# Side-chain swaps in a minibinder against an ArsR-type domain

The target was an HTH arsR-type domain-containing protein from Actinomycetes.

Target sequence: MNSEELLALLSAVGHAQRLRVIGELADGRLYVSELARRLGMSRPLLYMHLDRLEKAGLVVGRLELSEDGKALKYFELAPFELKLNVATVLAALQEDRSGAAPSEETGDVGGAVEPPSAKGPNDPRGTRT

Starting minibinder sequence: DALEIFFEEIKEYFKENPYDEKEIRKYYKKTKKEFENDMGDDEEAKEFLERFYEAMQEYLEER

In silico complex, binder last:
């Protein structure tokens, strides 16, 4: 993971309310109405936080039709893992220096350890996350 | 994406609950204060508030 990727994750989780959103989604998807209720948060603010998490790849928003035909909007976590210590920072900085071919990186020392479904096919990366 | 979903929700809400101009301004002021308390001087939050304001103005012009 290079420093740009590390900063994106840190920026996304670097807010108390976004940590709470992640926590509520830990046990499964939730409709936006239920998320707002659990968090005591207005819908505009919740959507702003969800947008930040979605842009960082930490949540996915989906539409589903209810039995009444009404569109229901829900969010769920995407798989991610973040380790943060001095070694992680140094590895990211070193990746920047050697980044002639950015592996998705895909497979740097810390790579995504959890089940990234999108990783299963023939993803050419040398790279690893 | 989340913002697209939100703006569709707002459009449906005002369609079902026609607010007058005074109510719209109150809703915006409340939302802005909440954002300032939670997000501070965050640039993306300010950009979102501008889009939210514009969407509400568009609603007032269409009614």
């Amino acid at each position: 993971m290079n420093s740009e990727e590390l900063l994106a994750l840190l920026s996304a989780v670097g807010h108390a309310q976004r940590l709470r959103v992640i926590g509520e989604l830990a046990d499964g998807r939730l409709y936006v109405s239920e998320l707002a209720r659990r968090l005591g948060m207005s819908r505009p603010l919740l959507y702003m936080h969800l947008d930040r998490l979605e842009k960082a790849g930490l949540v996915v928003g989906r539409l589903e039709l209810s039995e009444d035909g009404k569109a229901l909007k829900y969010f769920e976590l995407a798989p991610f893992e973040l380790k943060l210590n001095v070694a992680t920072v140094l590895a990211a900085l070193q990746e920047d220096r050697s980044g002639a071919a950015p592996s998705e990186e895909t497979g740097d020392v810390g790579g995504a350890v959890e089940p990234p479904s999108a990783k299963g096919p023939n993803d050419p990366r040398g790279t690893r996350t | 994406d989340a913002l697209e979903i939100f703006f569709e929700e707002i459009k449906e809400y005002f369609k079902e609950n026609p607010y007058d101009e005074k109510e719209i301004r109150k809703y915006y002021k409340k939302t802005k204060k909440e954002f300032e308390n939670d997000m501070g001087d965050d640039e993306e939050a300010k950009e979102f508030l501008e889009r939210f304001y514009e969407a509400m103005q568009e609603y007032l012009e269409e009614r």

All structures and binding effects described here were computed, and none was measured.

## 1. Phenylalanine 6 to leucine

Swapping binder phenylalanine 6 to leucine left predicted binding about the same. Leu6, in the first helix, lay against target Pro44 and Tyr47 as Phe6 had, suggesting that an aliphatic side chain could also cover this patch. Binder Phe52 gained contact with Pro44, while binder Ala2 lost its contacts with target Asp51 and Glu54. The starting sequence remained the working design.

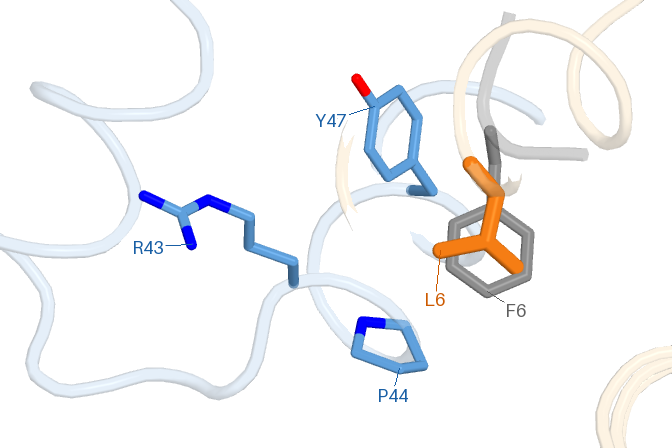
Phenylalanine 6 to leucine beside target Arg43, Pro44 and Tyr47, with the old side chain gray, the new one orange and target residues blue. Dashes in these pictures mark polar contacts in a single prediction; the text follows the consensus of the predictions, so the two can differ.

## 2. Isoleucine 5 to valine

Predicted binding was essentially unchanged with binder isoleucine 5 swapped to valine. Ile5, also in the first helix, had touched target Tyr47 and Lys73 and made a backbone hydrogen bond to the latter. The shorter valine kept only the packing against Lys73, so the lost contacts apparently contributed little. The swap was not retained.

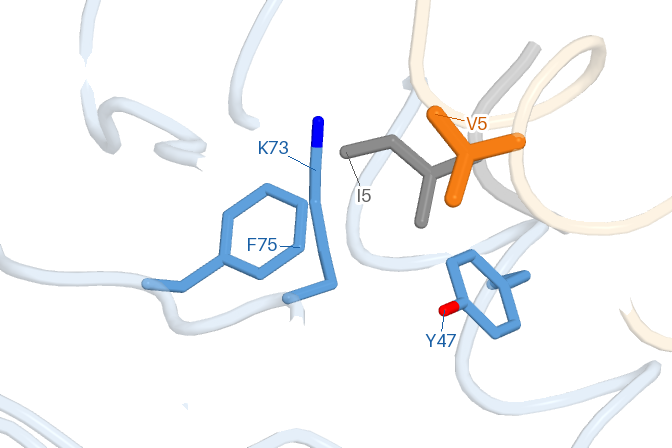
Isoleucine 5 to valine near target Tyr47, Lys73 and Phe75.

## 3. Aspartate 42 to asparagine

The mutant taking binder aspartate 42 to asparagine showed no appreciable change in predicted binding. Asp42, in the loop before the third helix, had formed a salt bridge with target Arg52, whereas neutral Asn42 made no lasting target contact. The bridge seemed dispensable, perhaps because binder Glu44 also paired with that arginine. The working design stayed as it was.

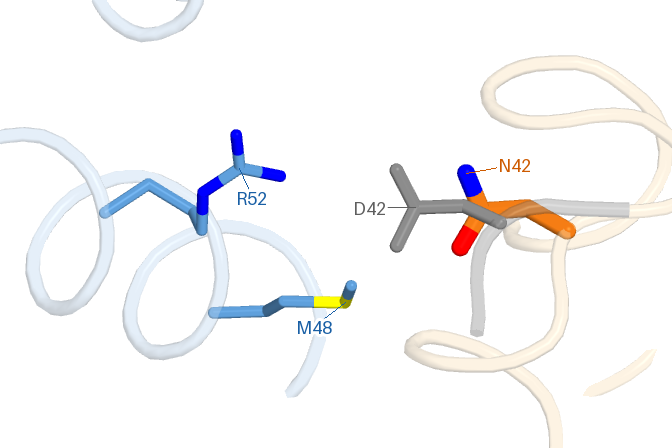
Aspartate 42 to asparagine near target Met48 and Arg52.

## 4. Isoleucine 5 to glutamine

With binder isoleucine 5 swapped to glutamine, predicted binding held about level. Gln5 gave up the contact with target Tyr47 and the backbone hydrogen bond, but rested against Lys73 and reached Leu63. A polar side chain was thus tolerated beside the target's strands, without an advantage, and Ile5 stayed.

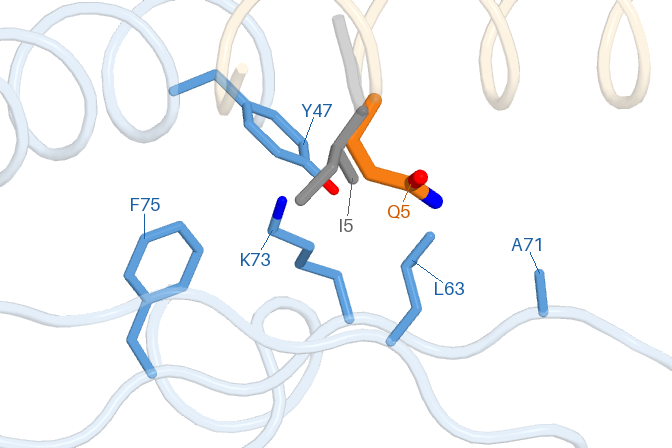
Isoleucine 5 to glutamine among target Tyr47, Leu63, Lys73 and Phe75.

## 5. Alanine 2 to glutamate and aspartate 42 to glycine

Swapping binder alanine 2 to glutamate and aspartate 42 to glycine made predicted binding weaker. The mutant could not be placed reliably on the target, so its contacts were unknown. Ala2 had nestled against target Leu50, Asp51 and Phe75, with a backbone hydrogen bond to Glu54. A larger, acidic residue might have been crowded and repelled there, while glycine might have loosened the loop that had held the Arg52 salt bridge. The effects could not be separated, and both swaps were dropped.

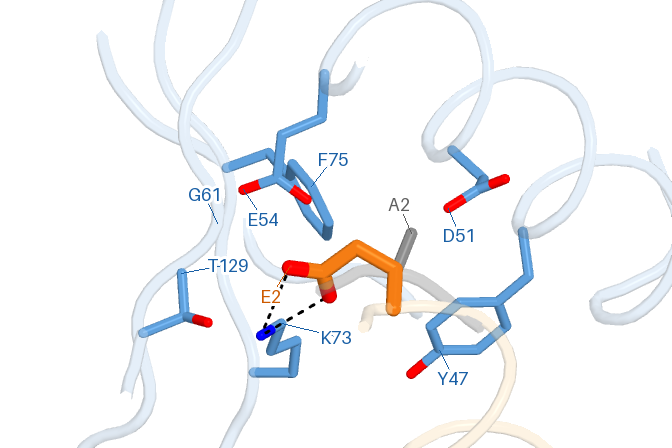
Alanine 2 to glutamate near target Asp51, Glu54 and Phe75.

## 6. Isoleucine 5 to phenylalanine

Predicted binding grew stronger when binder isoleucine 5 became phenylalanine. Where Ile5 had met target Tyr47 and Lys73, the ring spread across Gly61, Arg62, Leu63, Lys73 and Phe75 in the strands. A broad, flat, nonpolar side chain probably covered this surface more fully than isoleucine, valine or glutamine could. This mutant became the working design.

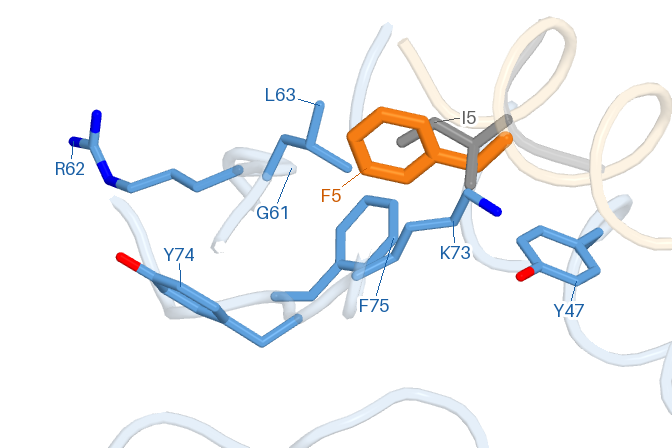
Isoleucine 5 to phenylalanine with target Gly61, Arg62, Leu63, Lys73 and Phe75.

## 7. Phenylalanine 48 to arginine

Swapping binder phenylalanine 48 to arginine left predicted binding much weaker. Phe48, in the third helix, had packed against target Met48. Arginine kept that contact and added a salt bridge to target Asp51, but also brought its positive charge near target Lys55. Binder Ala2 lost contact with target Leu50 and Phe75, and binder Leu3 with Asp51. The new ion pair apparently could not offset the lost ring, the repulsion and the disturbed first helix, and Phe48 was kept.

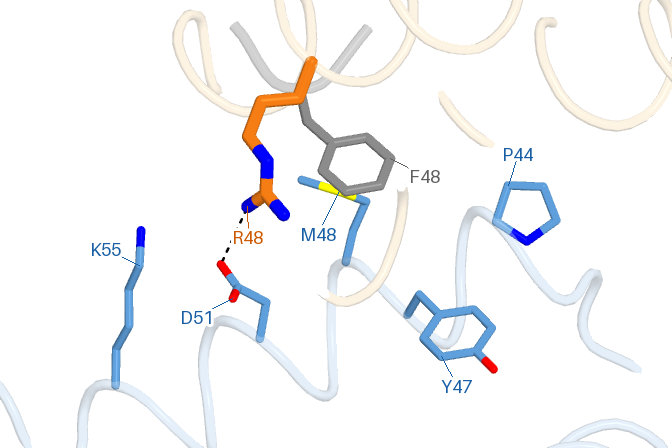
Phenylalanine 48 to arginine near target Met48, Asp51 and Lys55.

## 8. Glutamate 44 to aspartate

The swap of binder glutamate 44 to aspartate gave stronger predicted binding. Glu44, in the third helix, had both leaned against target Arg52 and formed a salt bridge with it, and Asp44 kept only the bridge. A shorter side chain may lose less freedom on pairing, but the contacts alone did not explain the gain. Asp44 joined Phe5 in the working design.

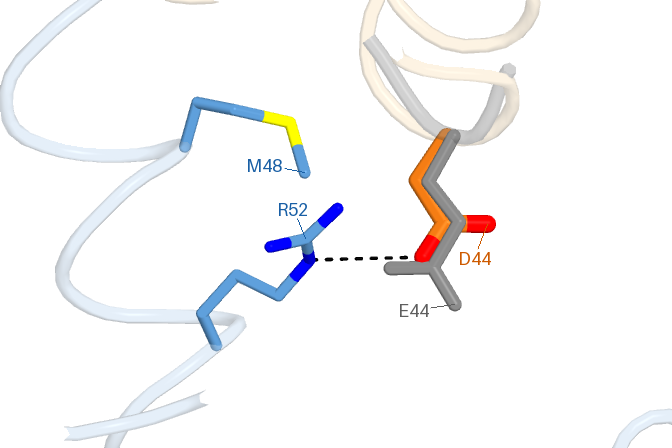
Glutamate 44 to aspartate beside target Met48 and Arg52.

## 9. Glutamate 9 to aspartate

For binder glutamate 9 to aspartate, predicted binding was weaker. From the first helix, Glu9 had formed a salt bridge with target Arg43 while packing against and hydrogen bonding to Tyr47. Asp9 kept the hydrogen bond but lost that packing and paired with target Lys73 instead. Elsewhere, binder Met39 left target Leu45 and binder Phe52 met Pro44. Glutamate's longer reach to Arg43 seemed to matter, and it was retained.

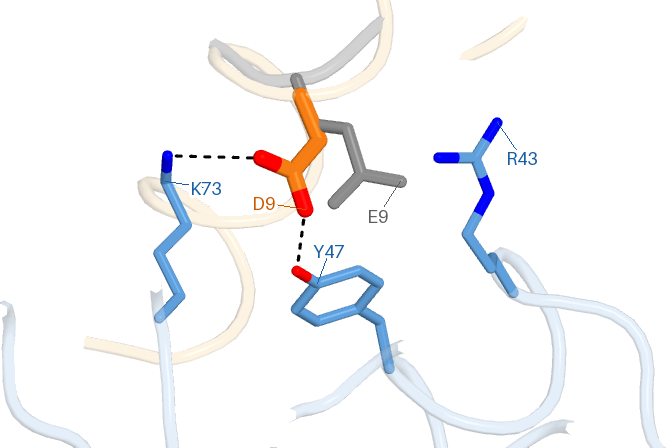
Glutamate 9 to aspartate among target Arg43, Tyr47 and Lys73.

## 10. Glutamate 34 to aspartate and methionine 56 to isoleucine

Together, binder glutamate 34 to aspartate and methionine 56 to isoleucine made little difference to predicted binding. In the second helix, Asp34 preserved the hydrogen bond from Glu34 to target Ser42, suggesting that either acid could reach it. Position 56, in the third helix, had no persistent target contact before or after. Neither swap was carried forward.

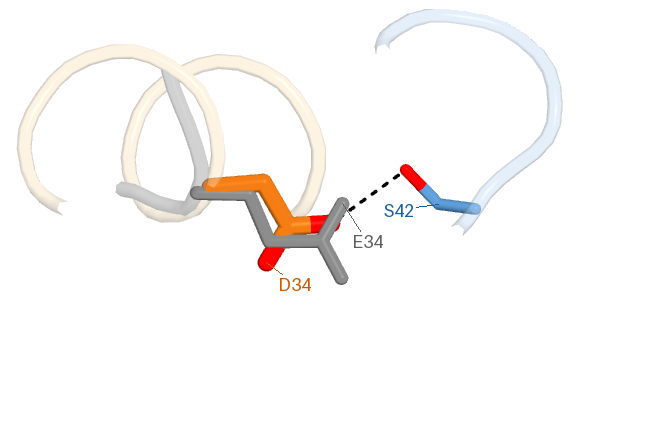
Glutamate 34 to aspartate beside target Ser42.

## 11. Aspartate 42 to serine

Predicted binding stayed much the same after binder aspartate 42 was swapped to serine. A hydrogen bond to target Arg52 replaced the salt bridge, while binder Met39 gained contact with Arg52 and binder Asp44 with target Met48. As with asparagine, the loop appeared not to need a charge here. The working design kept Asp42.

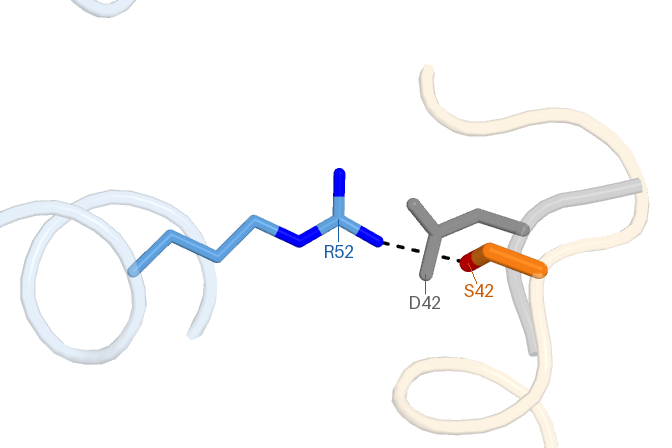
Aspartate 42 to serine beside target Arg52.

## 12. Aspartate 1 to tyrosine

Swapping binder aspartate 1 to tyrosine resulted in weaker predicted binding. The N-terminal Asp1 had sat near the like charges of target Asp51 and Glu54. Tyrosine removed that apparent repulsion yet only grazed Glu54. Its bulky ring may have been poorly accommodated, although the contacts gave no clear cause. The mutant was set aside.

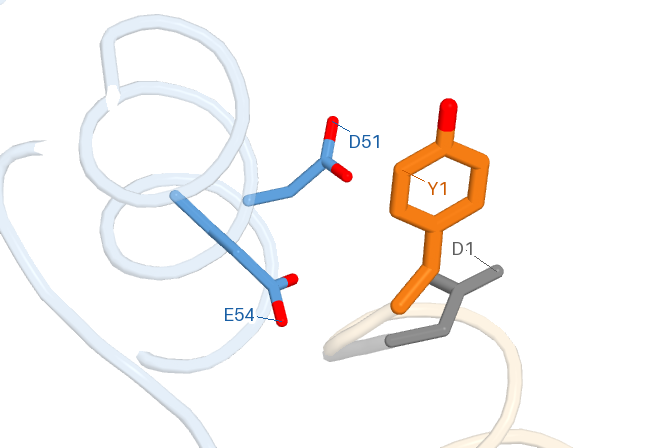
Aspartate 1 to tyrosine near target Asp51 and Glu54.

## 13. Aspartate 1 to serine and methionine 56 to isoleucine

Binder aspartate 1 to serine, combined with methionine 56 to isoleucine, left predicted binding about level. Ser1 removed the acidic side chain near target Asp51 and Glu54 and only brushed the latter, while position 56 again made no stable contact. The like charges therefore seemed to cost little at this chain end. Neither swap was adopted.

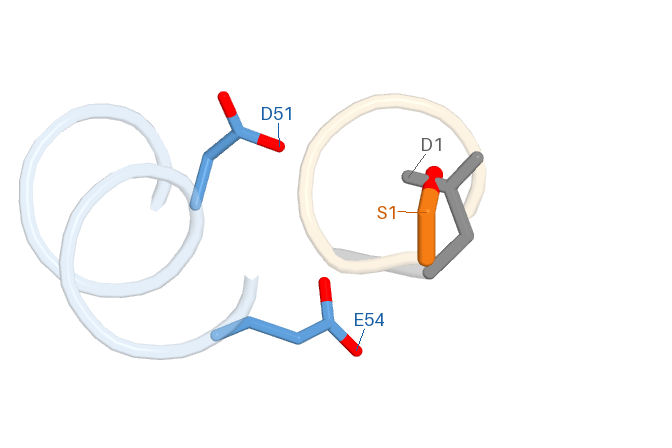
Aspartate 1 to serine near target Asp51 and Glu54.

## 14. Phenylalanine 52 to lysine

Predicted binding was far weaker with binder phenylalanine 52 swapped to lysine. Phe52, in the third helix, had made only glancing contact with target Pro44, and lysine made no steady contact at all. However, binder Tyr27 and Phe48 also lost their packing against Pro44. Phe52 probably supported the nonpolar cluster that held those rings in place, a role unsuited to a charged residue. It remained in the working design.

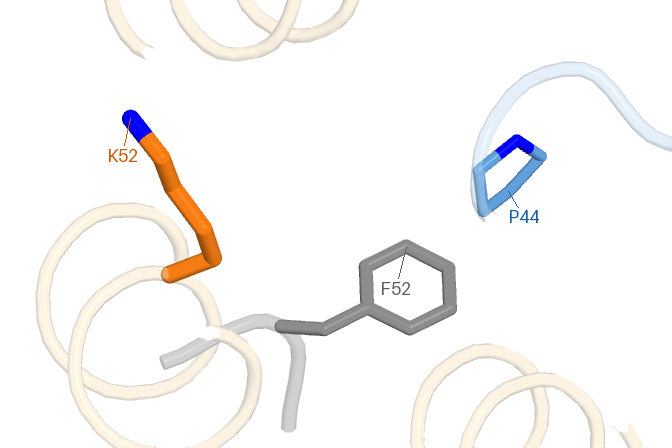
Phenylalanine 52 to lysine near target Pro44.

## 15. Phenylalanine 35 to valine and aspartate 42 to alanine

Swapping binder phenylalanine 35 to valine and aspartate 42 to alanine made predicted binding stronger. Phe35, in the second helix, had covered target Pro44, Leu45 and Met48, whereas Val35 only skimmed Leu45. Ala42 lost the salt bridge and scarcely reached target Arg52. Binder Met39 shifted from Leu45 to Arg52, and binder Asp44 came near the like charge of target Asp51. Smaller side chains may have let the helices settle differently, but the contacts did not account for the gain, and neither swap was tested alone. Both entered the working design.

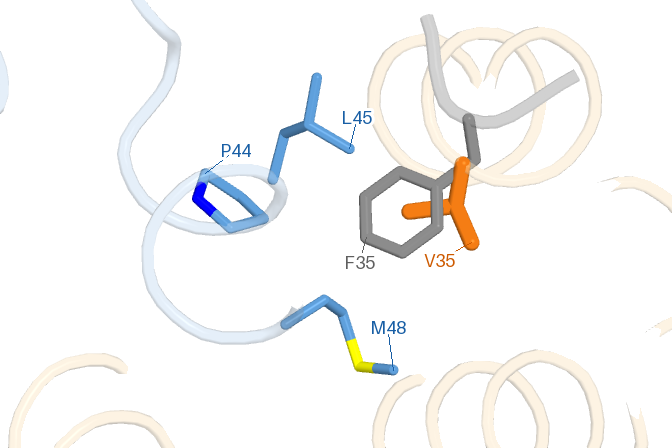
Phenylalanine 35 to valine near target Pro44, Leu45 and Met48.

## 16. Tyrosine 13 to arginine

The mutant with binder tyrosine 13 swapped to arginine had weaker predicted binding. Neither residue engaged the target steadily from this first-helix position. Binder Tyr27 nonetheless lost contact with target Pro44, while binder Met39 regained Leu45 and binder Asp44 moved away from Asp51. The effect was presumably indirect, perhaps through packing between the binder's helices, and Tyr13 was kept.

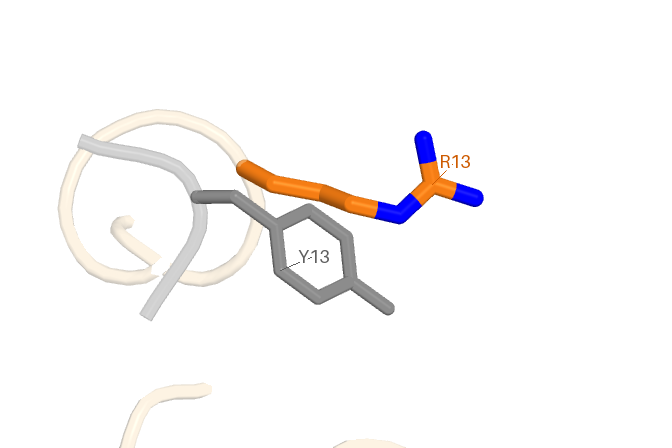
Tyrosine 13 to arginine, with the old binder laid onto the new pose and no target residue close enough to be drawn.

## 17. Aspartate 1 to serine and glutamate 4 to glycine

No real change in predicted binding followed the swaps of binder aspartate 1 to serine and glutamate 4 to glycine. Ser1 just touched target Glu54, losing both the like-charge pairing with Asp51 and Glu54 and a backbone hydrogen bond to Glu54, effects that may have offset each other. Position 4, in the first helix, had no lasting target contact with either residue. The working design was unchanged.

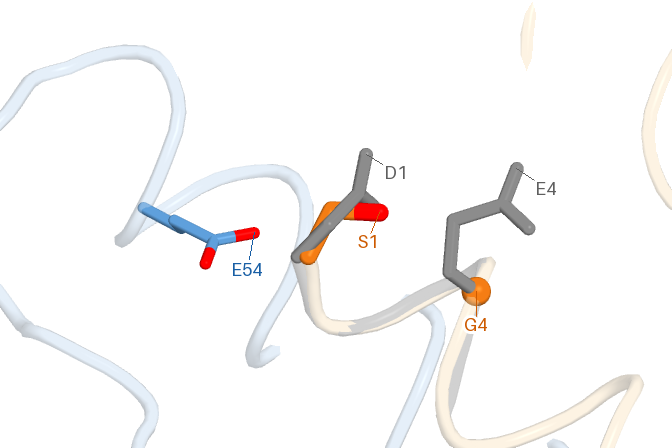
Aspartate 1 to serine and glutamate 4 to glycine, with target Glu54.

## The best design and the target's preferences

The best design was mutant 15, which carried isoleucine 5 to phenylalanine, phenylalanine 35 to valine, aspartate 42 to alanine and glutamate 44 to aspartate. Its predicted binding was far stronger than that of the starting design, and its interface was modelled with confidence.

Final sequence: DALEFFFEEIKEYFKENPYDEKEIRKYYKKTKKEVENDMGDAEDAKEFLERFYEAMQEYLEER

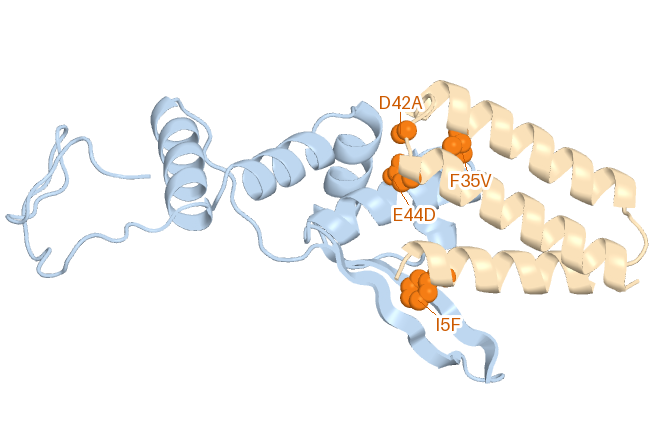
The whole final complex, with the target pale blue, the binder pale orange and side chains that differ from the start as orange spheres.

The predictions favored nonpolar coverage of two regions. On the target's strands, from Gly61 to Leu63 and at Lys73 and Phe75, phenylalanine was preferred at binder position 5. Its backbone also hydrogen bonded to Lys73 in the final model, and the small binder Ala2 fitted nearby against Leu50 and Phe75. Target Pro44, Tyr47 and Met48 were covered by binder Phe6, Tyr27, Thr31, Met39 and Phe48, apparently supported by Phe52. Leucine also served at position 6.

Among the polar contacts, side-chain length mattered: the predictions favored glutamate at binder position 9 for target Arg43 and Tyr47, but aspartate at position 44 for target Arg52. Either acid at position 34 reached target Ser42, and binder Asp38, never varied, hydrogen bonded to target His15 and His49. Position 42 needed no charge, and alanine there was favored in combination with valine at 35.

The predictions argued against basic residues in place of binder Phe48, Phe52 or Tyr13, against tyrosine at position 1, and against combining glutamate at 2 with glycine at 42. They favored preserving the binder's aromatic residues at 13, 48 and 52, even where these made little direct contact or a replacement offered a new salt bridge.